# A minibinder for a Campylobacterales peptidase

Target peptidase sequence: MKNLSLEYIDIFDDNKTKNLTFSKHLINQKFNENSLFVTIVNGKSMQAVINHKALIVSDLSNKTLEDNGIYLLYYENEMWVKQYDLKNKNFISINPDFSHLVYKENDIKLVAKVLITFTNL

Starting binder sequence: MLTPEERKKHAKEVIKAVKILAKKYKEGKISRKEALDIYIDIINDPYLPIKLGKDVIKKLLSLLKGGVQ

Backbone model:
């Protein structure tokens, strides 16, 4: 099967369980198919690259930090999506309005690498 | 570095821990915050069995009720 079908919870539609189905060829990097999951973004800190209400597909098995890579991380009891800045070893927000949200590599727990995003227009 | 035998034993312990954690959360014995803290430690286990990653993912998704920020 050339398609992936992954469940997610749509927090903007009564927490209904939905499926995201797409061609695995849309992912441009190596991934472990059995470790993929879909979450929905509730926030603007990664706009306009990853938008509020967008879906993101992440690989739980990928803990490798690469410059400009986008990751899910756990900090202060919340899950965040941020970009890795290798020069400063920090996780940063792409949206300049949220430039104060900076997390040091050693202060967070890395969860997964974000592979692809889907935004309804 | 774990041997193959030690990896098999470890995988069984991870499965057991996930089941115990899920039961405690369902019974109200631990909060969402406490459950999520522990699940984050479990998913960062370098020996997490691929076959059981989907079960762990399902539990993580249920704890991420507010999505990601």
């Amino acid at each position: 099967m050339k398609n992936l079908s992954l469940e997610y919870i749509d927090i903007f539609d009564d927490n209904k369980t939905k499926n995201l189905t797409f061609s695995k060829h849309l992912i441009n990097q190596k991934f472990n198919e059995n470790s993929l999951f879909v979450t929905i973004v509730n926030g603007k800190s990664m706009q306009a690259v990853i938008n509020h209400k967008a879906l993101i597909v992440s690989d739980l098995s990928n803990k490798t930090l690469e410059d400009n890579g986008i990751y899910l991380l756990y900090y202060e009891n919340e899950m965040w999506v941020k970009q890795y800045d290798l020069k400063n070893k920090n996780f940063i927000s792409i949206n300049p309005d949220f430039s104060h949200l900076v997390y040091k590599e050693n202060d967070i727990k890395l969860v997964a690498k974000v592979l692809i995003t889907f935004t309804n227009l | 570095m774990l041997t193959p035998e030690e990896r098999k034993k470890h995988a069984k312990e991870v499965i057991k821990a996930v089941k115990i954690l899920a039961k405690k959360y369902k019974e109200g014995k631990i909060s969402r915050k406490e459950a999520l803290d522990i699940y984050i430690d479990i998913i960062n286990d370098p020996y997490l069995p691929i076959k059981l990653g989907k079960d762990v993912i399902k539990k993580l998704l249920s704890l991420l009720k507010g999505g990601v920020q």

All structures and binding changes below were predicted by a model that assessed each variant's interface; none was measured.

## The C-terminal tail

Mutating binder Val68 to Ile gave a design that ranked better. Valine, in the tail, had rested against target Thr39, Leu72, Met79 and Val81, with its backbone hydrogen-bonded to target Ile40 and Asn42. Isoleucine preserved all this and also packed against target Ile40 and Trp80, probably filling the largely hydrophobic site more fully. This design became the parent sequence.

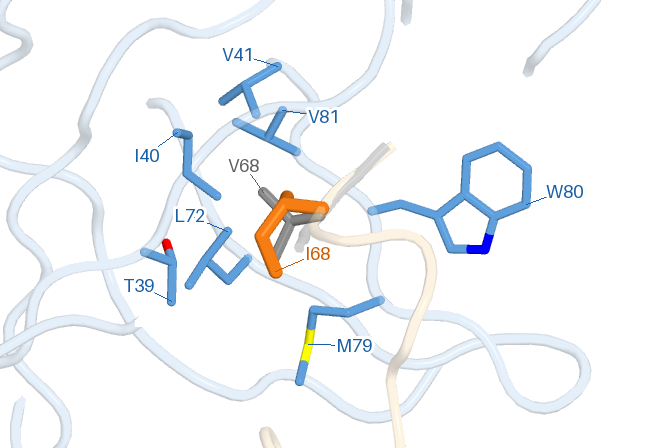
Binder Val68 to Ile near target Thr39, Leu72 and Trp80, with the old side chain gray, the new one orange and target residues blue. In every panel, a dashed line is a polar contact in that particular model; the description keeps to bonds found in a majority of the models.

With binder Ile68 to Leu, the design ranked far worse. Leucine kept the backbone bonds and reached target Ile56, but gave up packing on target Ile40, Trp80 and Val81. Next door, binder Gln69 lost its backbone bond to target Val81. The site seemed to prefer a side chain branched at the beta carbon, a shape that also favors an extended backbone. Ile68 stayed.

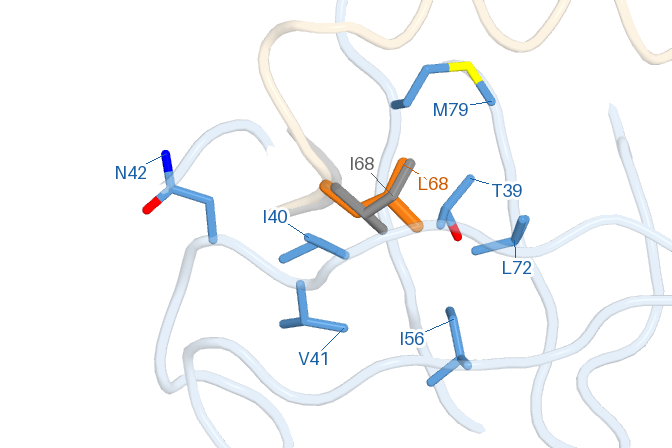
Binder Ile68 to Leu among target Thr39, Ile56, Leu72 and Met79.

## Helix 2 and the following loop

Binder Lys33 to Asp ranked better than the parent sequence. Both side chains lay against target Asn77 from helix 2, but binder Asp37, a turn along, now formed a hydrogen bond to that asparagine. The shorter residue may have let the helix settle closer. Asp33 was carried forward.

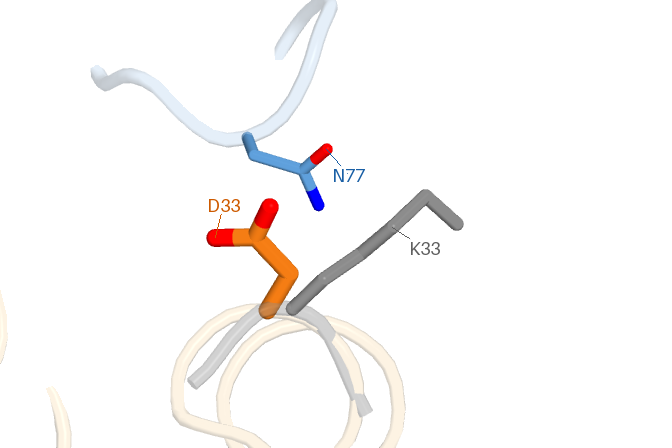
Binder Lys33 to Asp beside target Asn77.

The design carrying binder Asp45 to Ser ranked worse and was dropped. Neither residue made lasting contact with the target from this loop after helix 2, so the contacts did not explain the result.

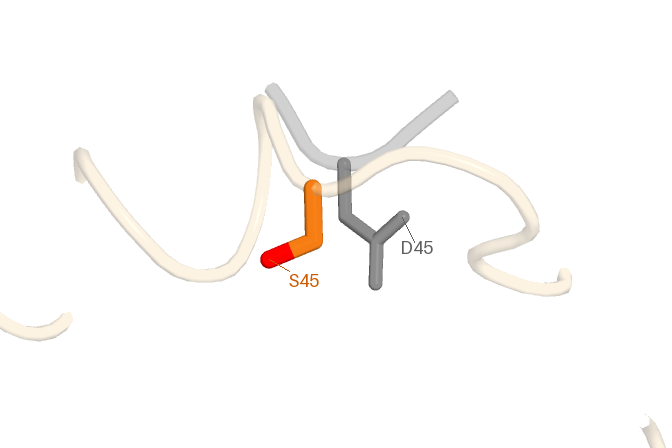
Binder Asp45 to Ser, with no target residue near enough to be drawn.

Changing binder Asp37 to Pro ranked worse. The aspartate had hydrogen-bonded to target Tyr74 and Asn77, whereas proline only leaned on the tyrosine. Losing those bonds probably mattered, as might proline's tendency to distort a helix. Asp37 was retained.

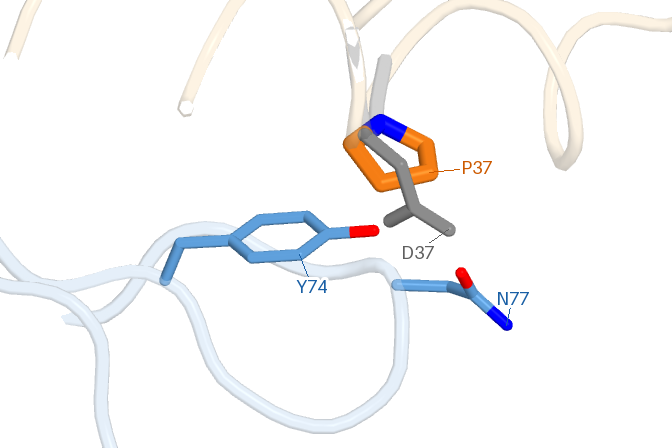
Binder Asp37 to Pro near target Tyr74 and Asn77.

## The terminal residue

Binder Gln69 to Phe left the ranking about level. Glutamine had hydrogen-bonded to target Glu78, packed on target Trp80 and paired its backbone with target Met79 and Val81. Phenylalanine kept the pairing and the tryptophan contact, and packed against target Asn42 and Glu78 in place of the side-chain bond, which therefore looked dispensable. The parent sequence was unchanged.

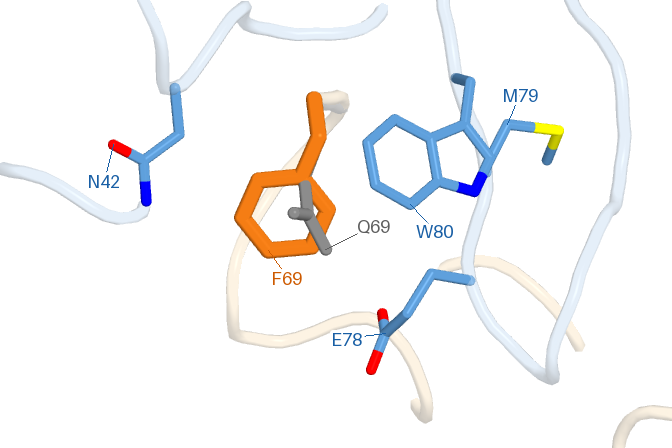
Binder Gln69 to Phe near target Asn42, Glu78 and Trp80.

When binder Gln69 was mutated to Asp, the design ranked far worse and was discarded. The model could not place this binder reliably, so its contacts could not be read. One possibility is that a short acidic side chain, adding to the terminal carboxylate, was repelled by target Glu78 and offered Trp80 little surface.

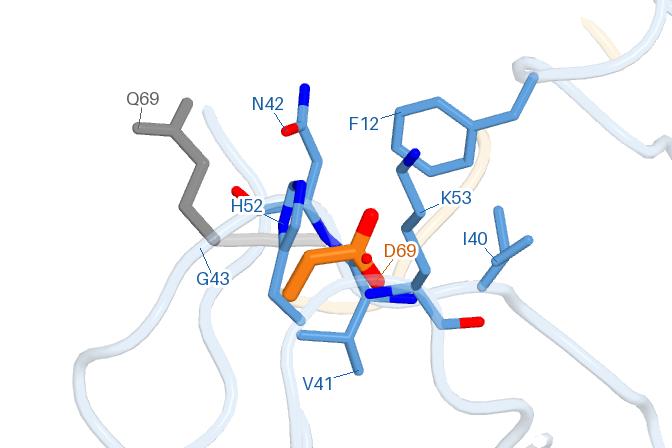
Binder Gln69 to Asp, with the variant laid onto the earlier design's pose, near target Ile40, Val41 and Asn42.

A design with binder Gln69 to Arg ranked about the same as the parent sequence. Arginine retained the backbone bond to target Met79 and the packing on Trp80, though not the bonds to Glu78 and Val81. Lying against the tryptophan was common to glutamine, phenylalanine and arginine, and may have mattered more than polarity. Gln69 stayed.

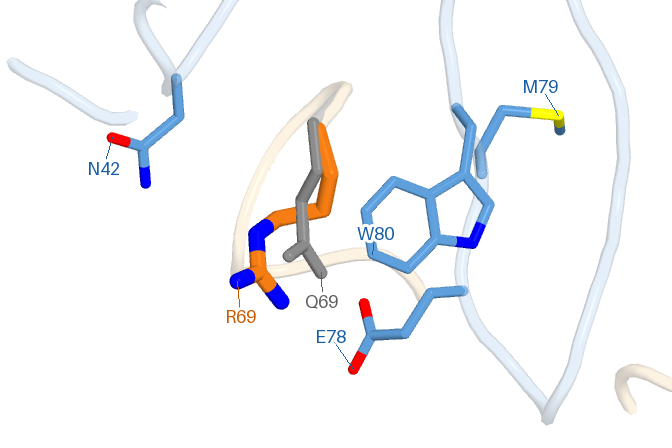
Binder Gln69 to Arg near target Glu78, Met79 and Trp80.

## The end of helix 2

Binder Ile40 to Ala made no real difference to the ranking and was not adopted. Isoleucine had packed on target Tyr74 and Lys109, while alanine reached only the tyrosine. Binder Asp33 gained a backbone bond to target Asn77, but the salt bridge from binder Arg32 to target Glu78 and the bond from binder Asn44 to target Lys63 disappeared. Bulk at position 40 was apparently not essential.

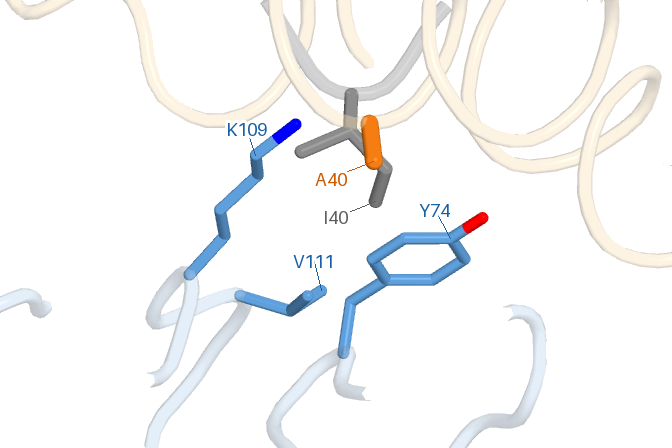
Binder Ile40 to Ala near target Tyr74, Lys109 and Val111.

The mutation of binder Asn44 to Trp ranked far worse. Asparagine had hydrogen-bonded to target Lys63 and the backbone of target Leu110. Tryptophan kept the Leu110 bond and packed on target Lys109 and Leu110, but lost Lys63. Its large ring may have been a poor fit for this polar strand edge, and Asn44 remained.

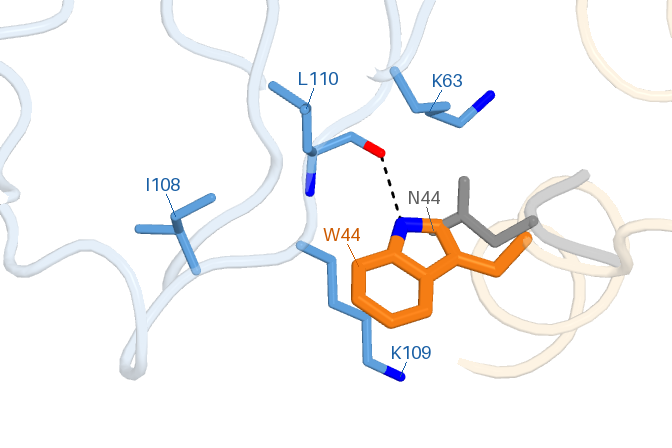
Binder Asn44 to Trp near target Lys63, Lys109 and Leu110.

Binder Ile40 to Met produced a design that ranked far worse. Methionine added target Val111 to the existing contacts with Tyr74 and Lys109, yet binder Asn44 lost its bonds to both target Lys63 and the Leu110 backbone. In this background, the longer side chain may have dislodged its neighbor. The parent sequence kept Ile40.

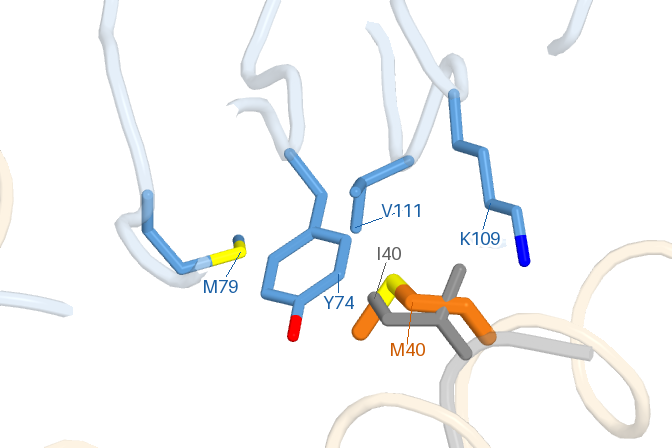
Binder Ile40 to Met near target Tyr74, Lys109 and Val111.

## The tail and the binder's core helices

The next design combined binder Thr3 to Ser, Ile15 to Lys, Gly53 to Lys and Ile68 to Val, and it ranked better. Position 3, near the N-terminus, and position 15, in helix 1, had no persistent target contact before or after. Position 53, in helix 3, still only grazed target Leu60. The restored valine no longer packed on target Ile40 but held the other tail contacts, including Trp80.

The contacts did not account for the gain. Lysine favors a helix more than glycine does, which could have steadied helix 3, but no single mutation could be credited. All four entered the parent sequence.

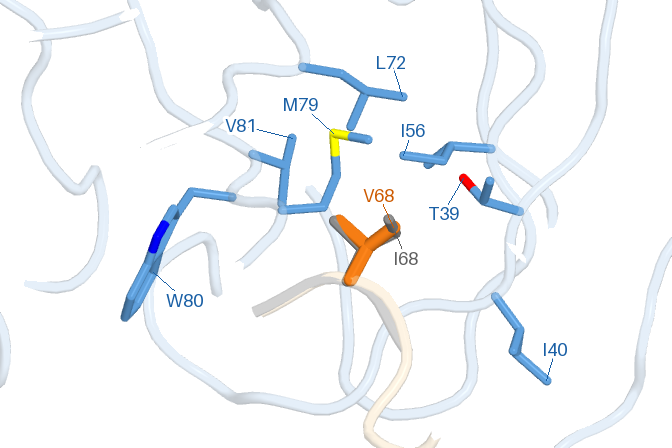
Binder Ile68 to Val among target Thr39, Leu72, Trp80 and Val81.

Binder Val68 to Leu ranked worse and was set aside. As before, leucine reached target Ile56 and let go of Trp80 and Val81, with its backbone bonds intact. Seeing this in a second background supported a preference for beta branching.

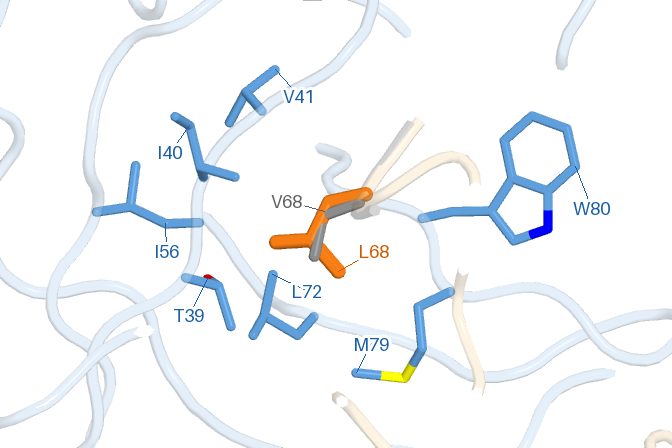
Binder Val68 to Leu near target Thr39, Ile56, Met79 and Trp80.

## The face of helix 2

Tried on the new parent sequence, binder Ile40 to Met ranked about the same. Methionine again added target Val111, and binder Asn44 again lost the target Leu110 backbone, but this time it kept Lys63. Binder Asp33 and Asp37 also gained backbone bonds to target Asn77 and Tyr74, respectively, perhaps compensating. Methionine's effect evidently depended on the surrounding sequence, and it was not kept.

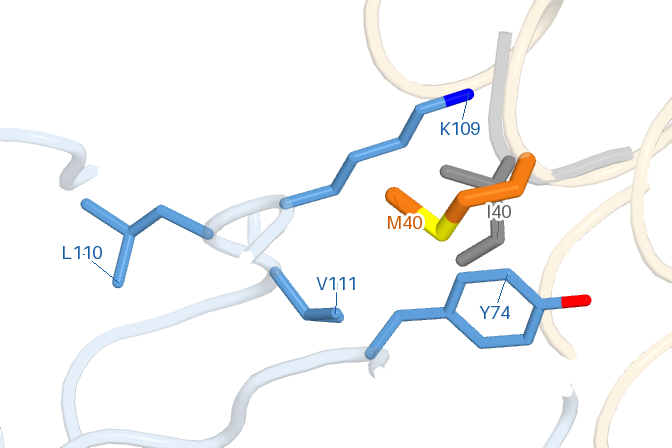
Binder Ile40 to Met near target Tyr74, Lys109, Leu110 and Val111.

Binder Asn44 to Gln ranked on a par with the parent sequence, which stayed in place. Glutamine preserved the bond to the target Leu110 backbone and traded the Lys63 bond for packing on target Lys109. Since losing Lys63 was tolerated here, tryptophan's earlier penalty more likely came from its size or shape.

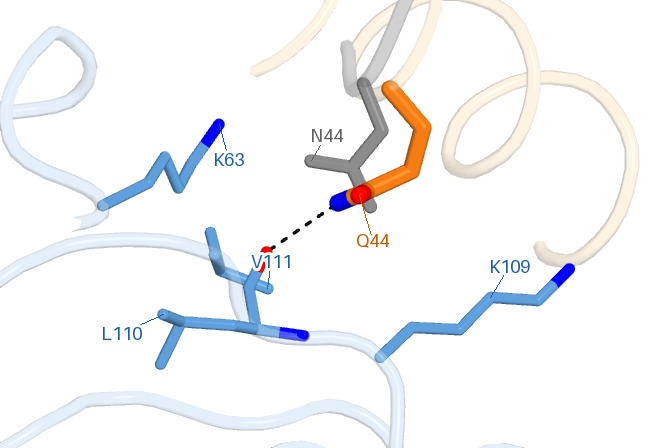
Binder Asn44 to Gln near target Lys63, Lys109 and Leu110.

The ranking scarcely moved with binder Leu36 to Ala. Alanine still touched target Tyr74, and a salt bridge appeared elsewhere between binder Lys58 and target Glu7. A small nonpolar side chain seemed sufficient, though the parent sequence retained leucine.

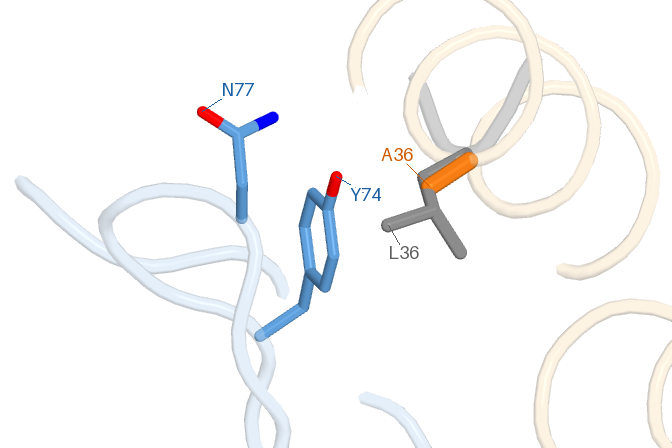
Binder Leu36 to Ala near target Tyr74 and Asn77.

## Helices 2 and 3 together

A design with binder Asp33 to Glu, Ile40 to Leu, Lys53 to Met and Ile57 to Val ranked far worse. The first three positions kept their target partners, and Val57, in helix 3, touched target Leu60 as well as Phe37. However, binder Asp37 lost its hydrogen bonds to target Tyr74 and Asn77. That loss was a plausible cause, although it could not be traced to any one mutation. None was carried forward.

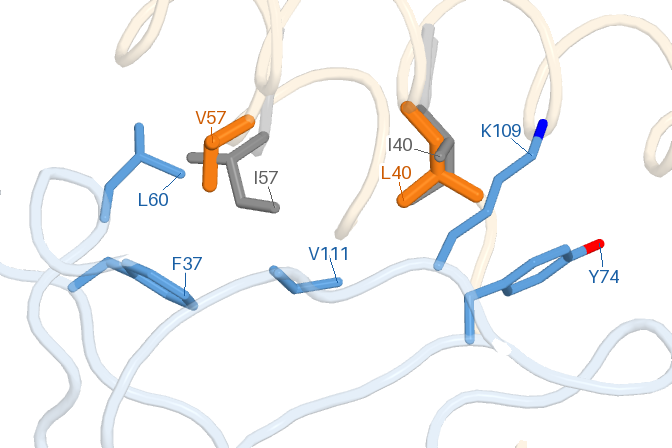
Binder Ile40 to Leu and Ile57 to Val near target Phe37, Leu60, Tyr74 and Lys109.

Together, binder Arg32 to Ile, Asp37 to Thr, Ile50 to Gln and Leu61 to Ile ranked far worse, and the binder shifted on the target. In helix 2, position 32 exchanged its salt bridge with target Glu78 for packing on Tyr74, and position 37 bonded to target Lys109 instead of Tyr74 and Asn77. In helix 3, position 50 moved from target Ser35 to Asn34, while position 61 kept target Phe37 but swapped Thr39 for Ile9. The loss of helix 2's polar anchors may have allowed the shift, but the mutations were not tested separately.

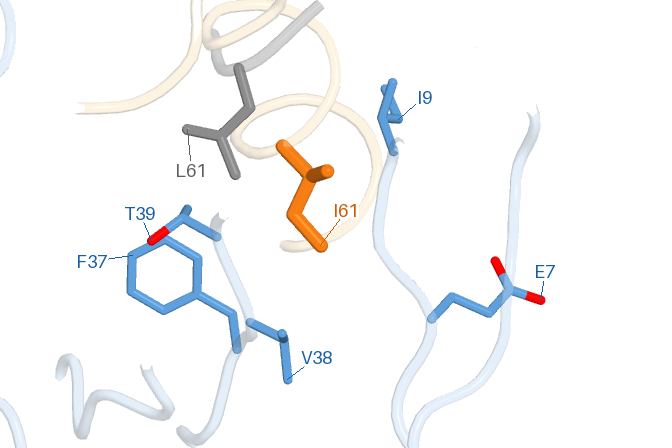
Binder Leu61 to Ile near target Ile9, Phe37 and Thr39.

## The whole interface

The best design carried Thr3 to Ser, Ile15 to Lys, Lys33 to Asp and Gly53 to Lys, with position 68 back at valine. It ranked far better than the starting binder, and its interface was predicted with confidence.

Final binder sequence: MLSPEERKKHAKEVKKAVKILAKKYKEGKISRDEALDIYIDIINDPYLPIKLKKDVIKKLLSLLKGGVQ

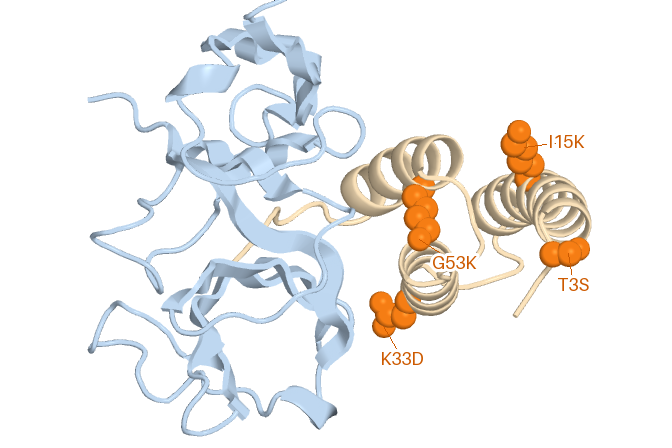
The final complex, with the target pale blue, the binder pale orange and side chains that differ from the start as orange spheres.

The predictions favored a tail whose backbone paired with target Ile40, Asn42, Met79 and Val81. Binder position 68 suited valine or isoleucine, and position 69 accepted glutamine, phenylalanine or arginine against target Trp80.

On helix 2, they favored aspartate over lysine at binder position 33, Asp37 bonded to target Tyr74 and Asn77, and an amide side chain at 44 reaching the target Leu110 backbone. Positions 36 and 40 each tolerated alanine against Tyr74. The best design also had salt bridges from binder Arg32 and Asp41 to target Glu78 and Lys109, and hydrophobic packing of binder Ile57 and Leu61 on target Phe37, though these were not tested individually.

The predictions argued against binder Leu68, Asp69, Pro37, Trp44 and Ser45, and marked Met40 as a risk that depended on the surrounding sequence.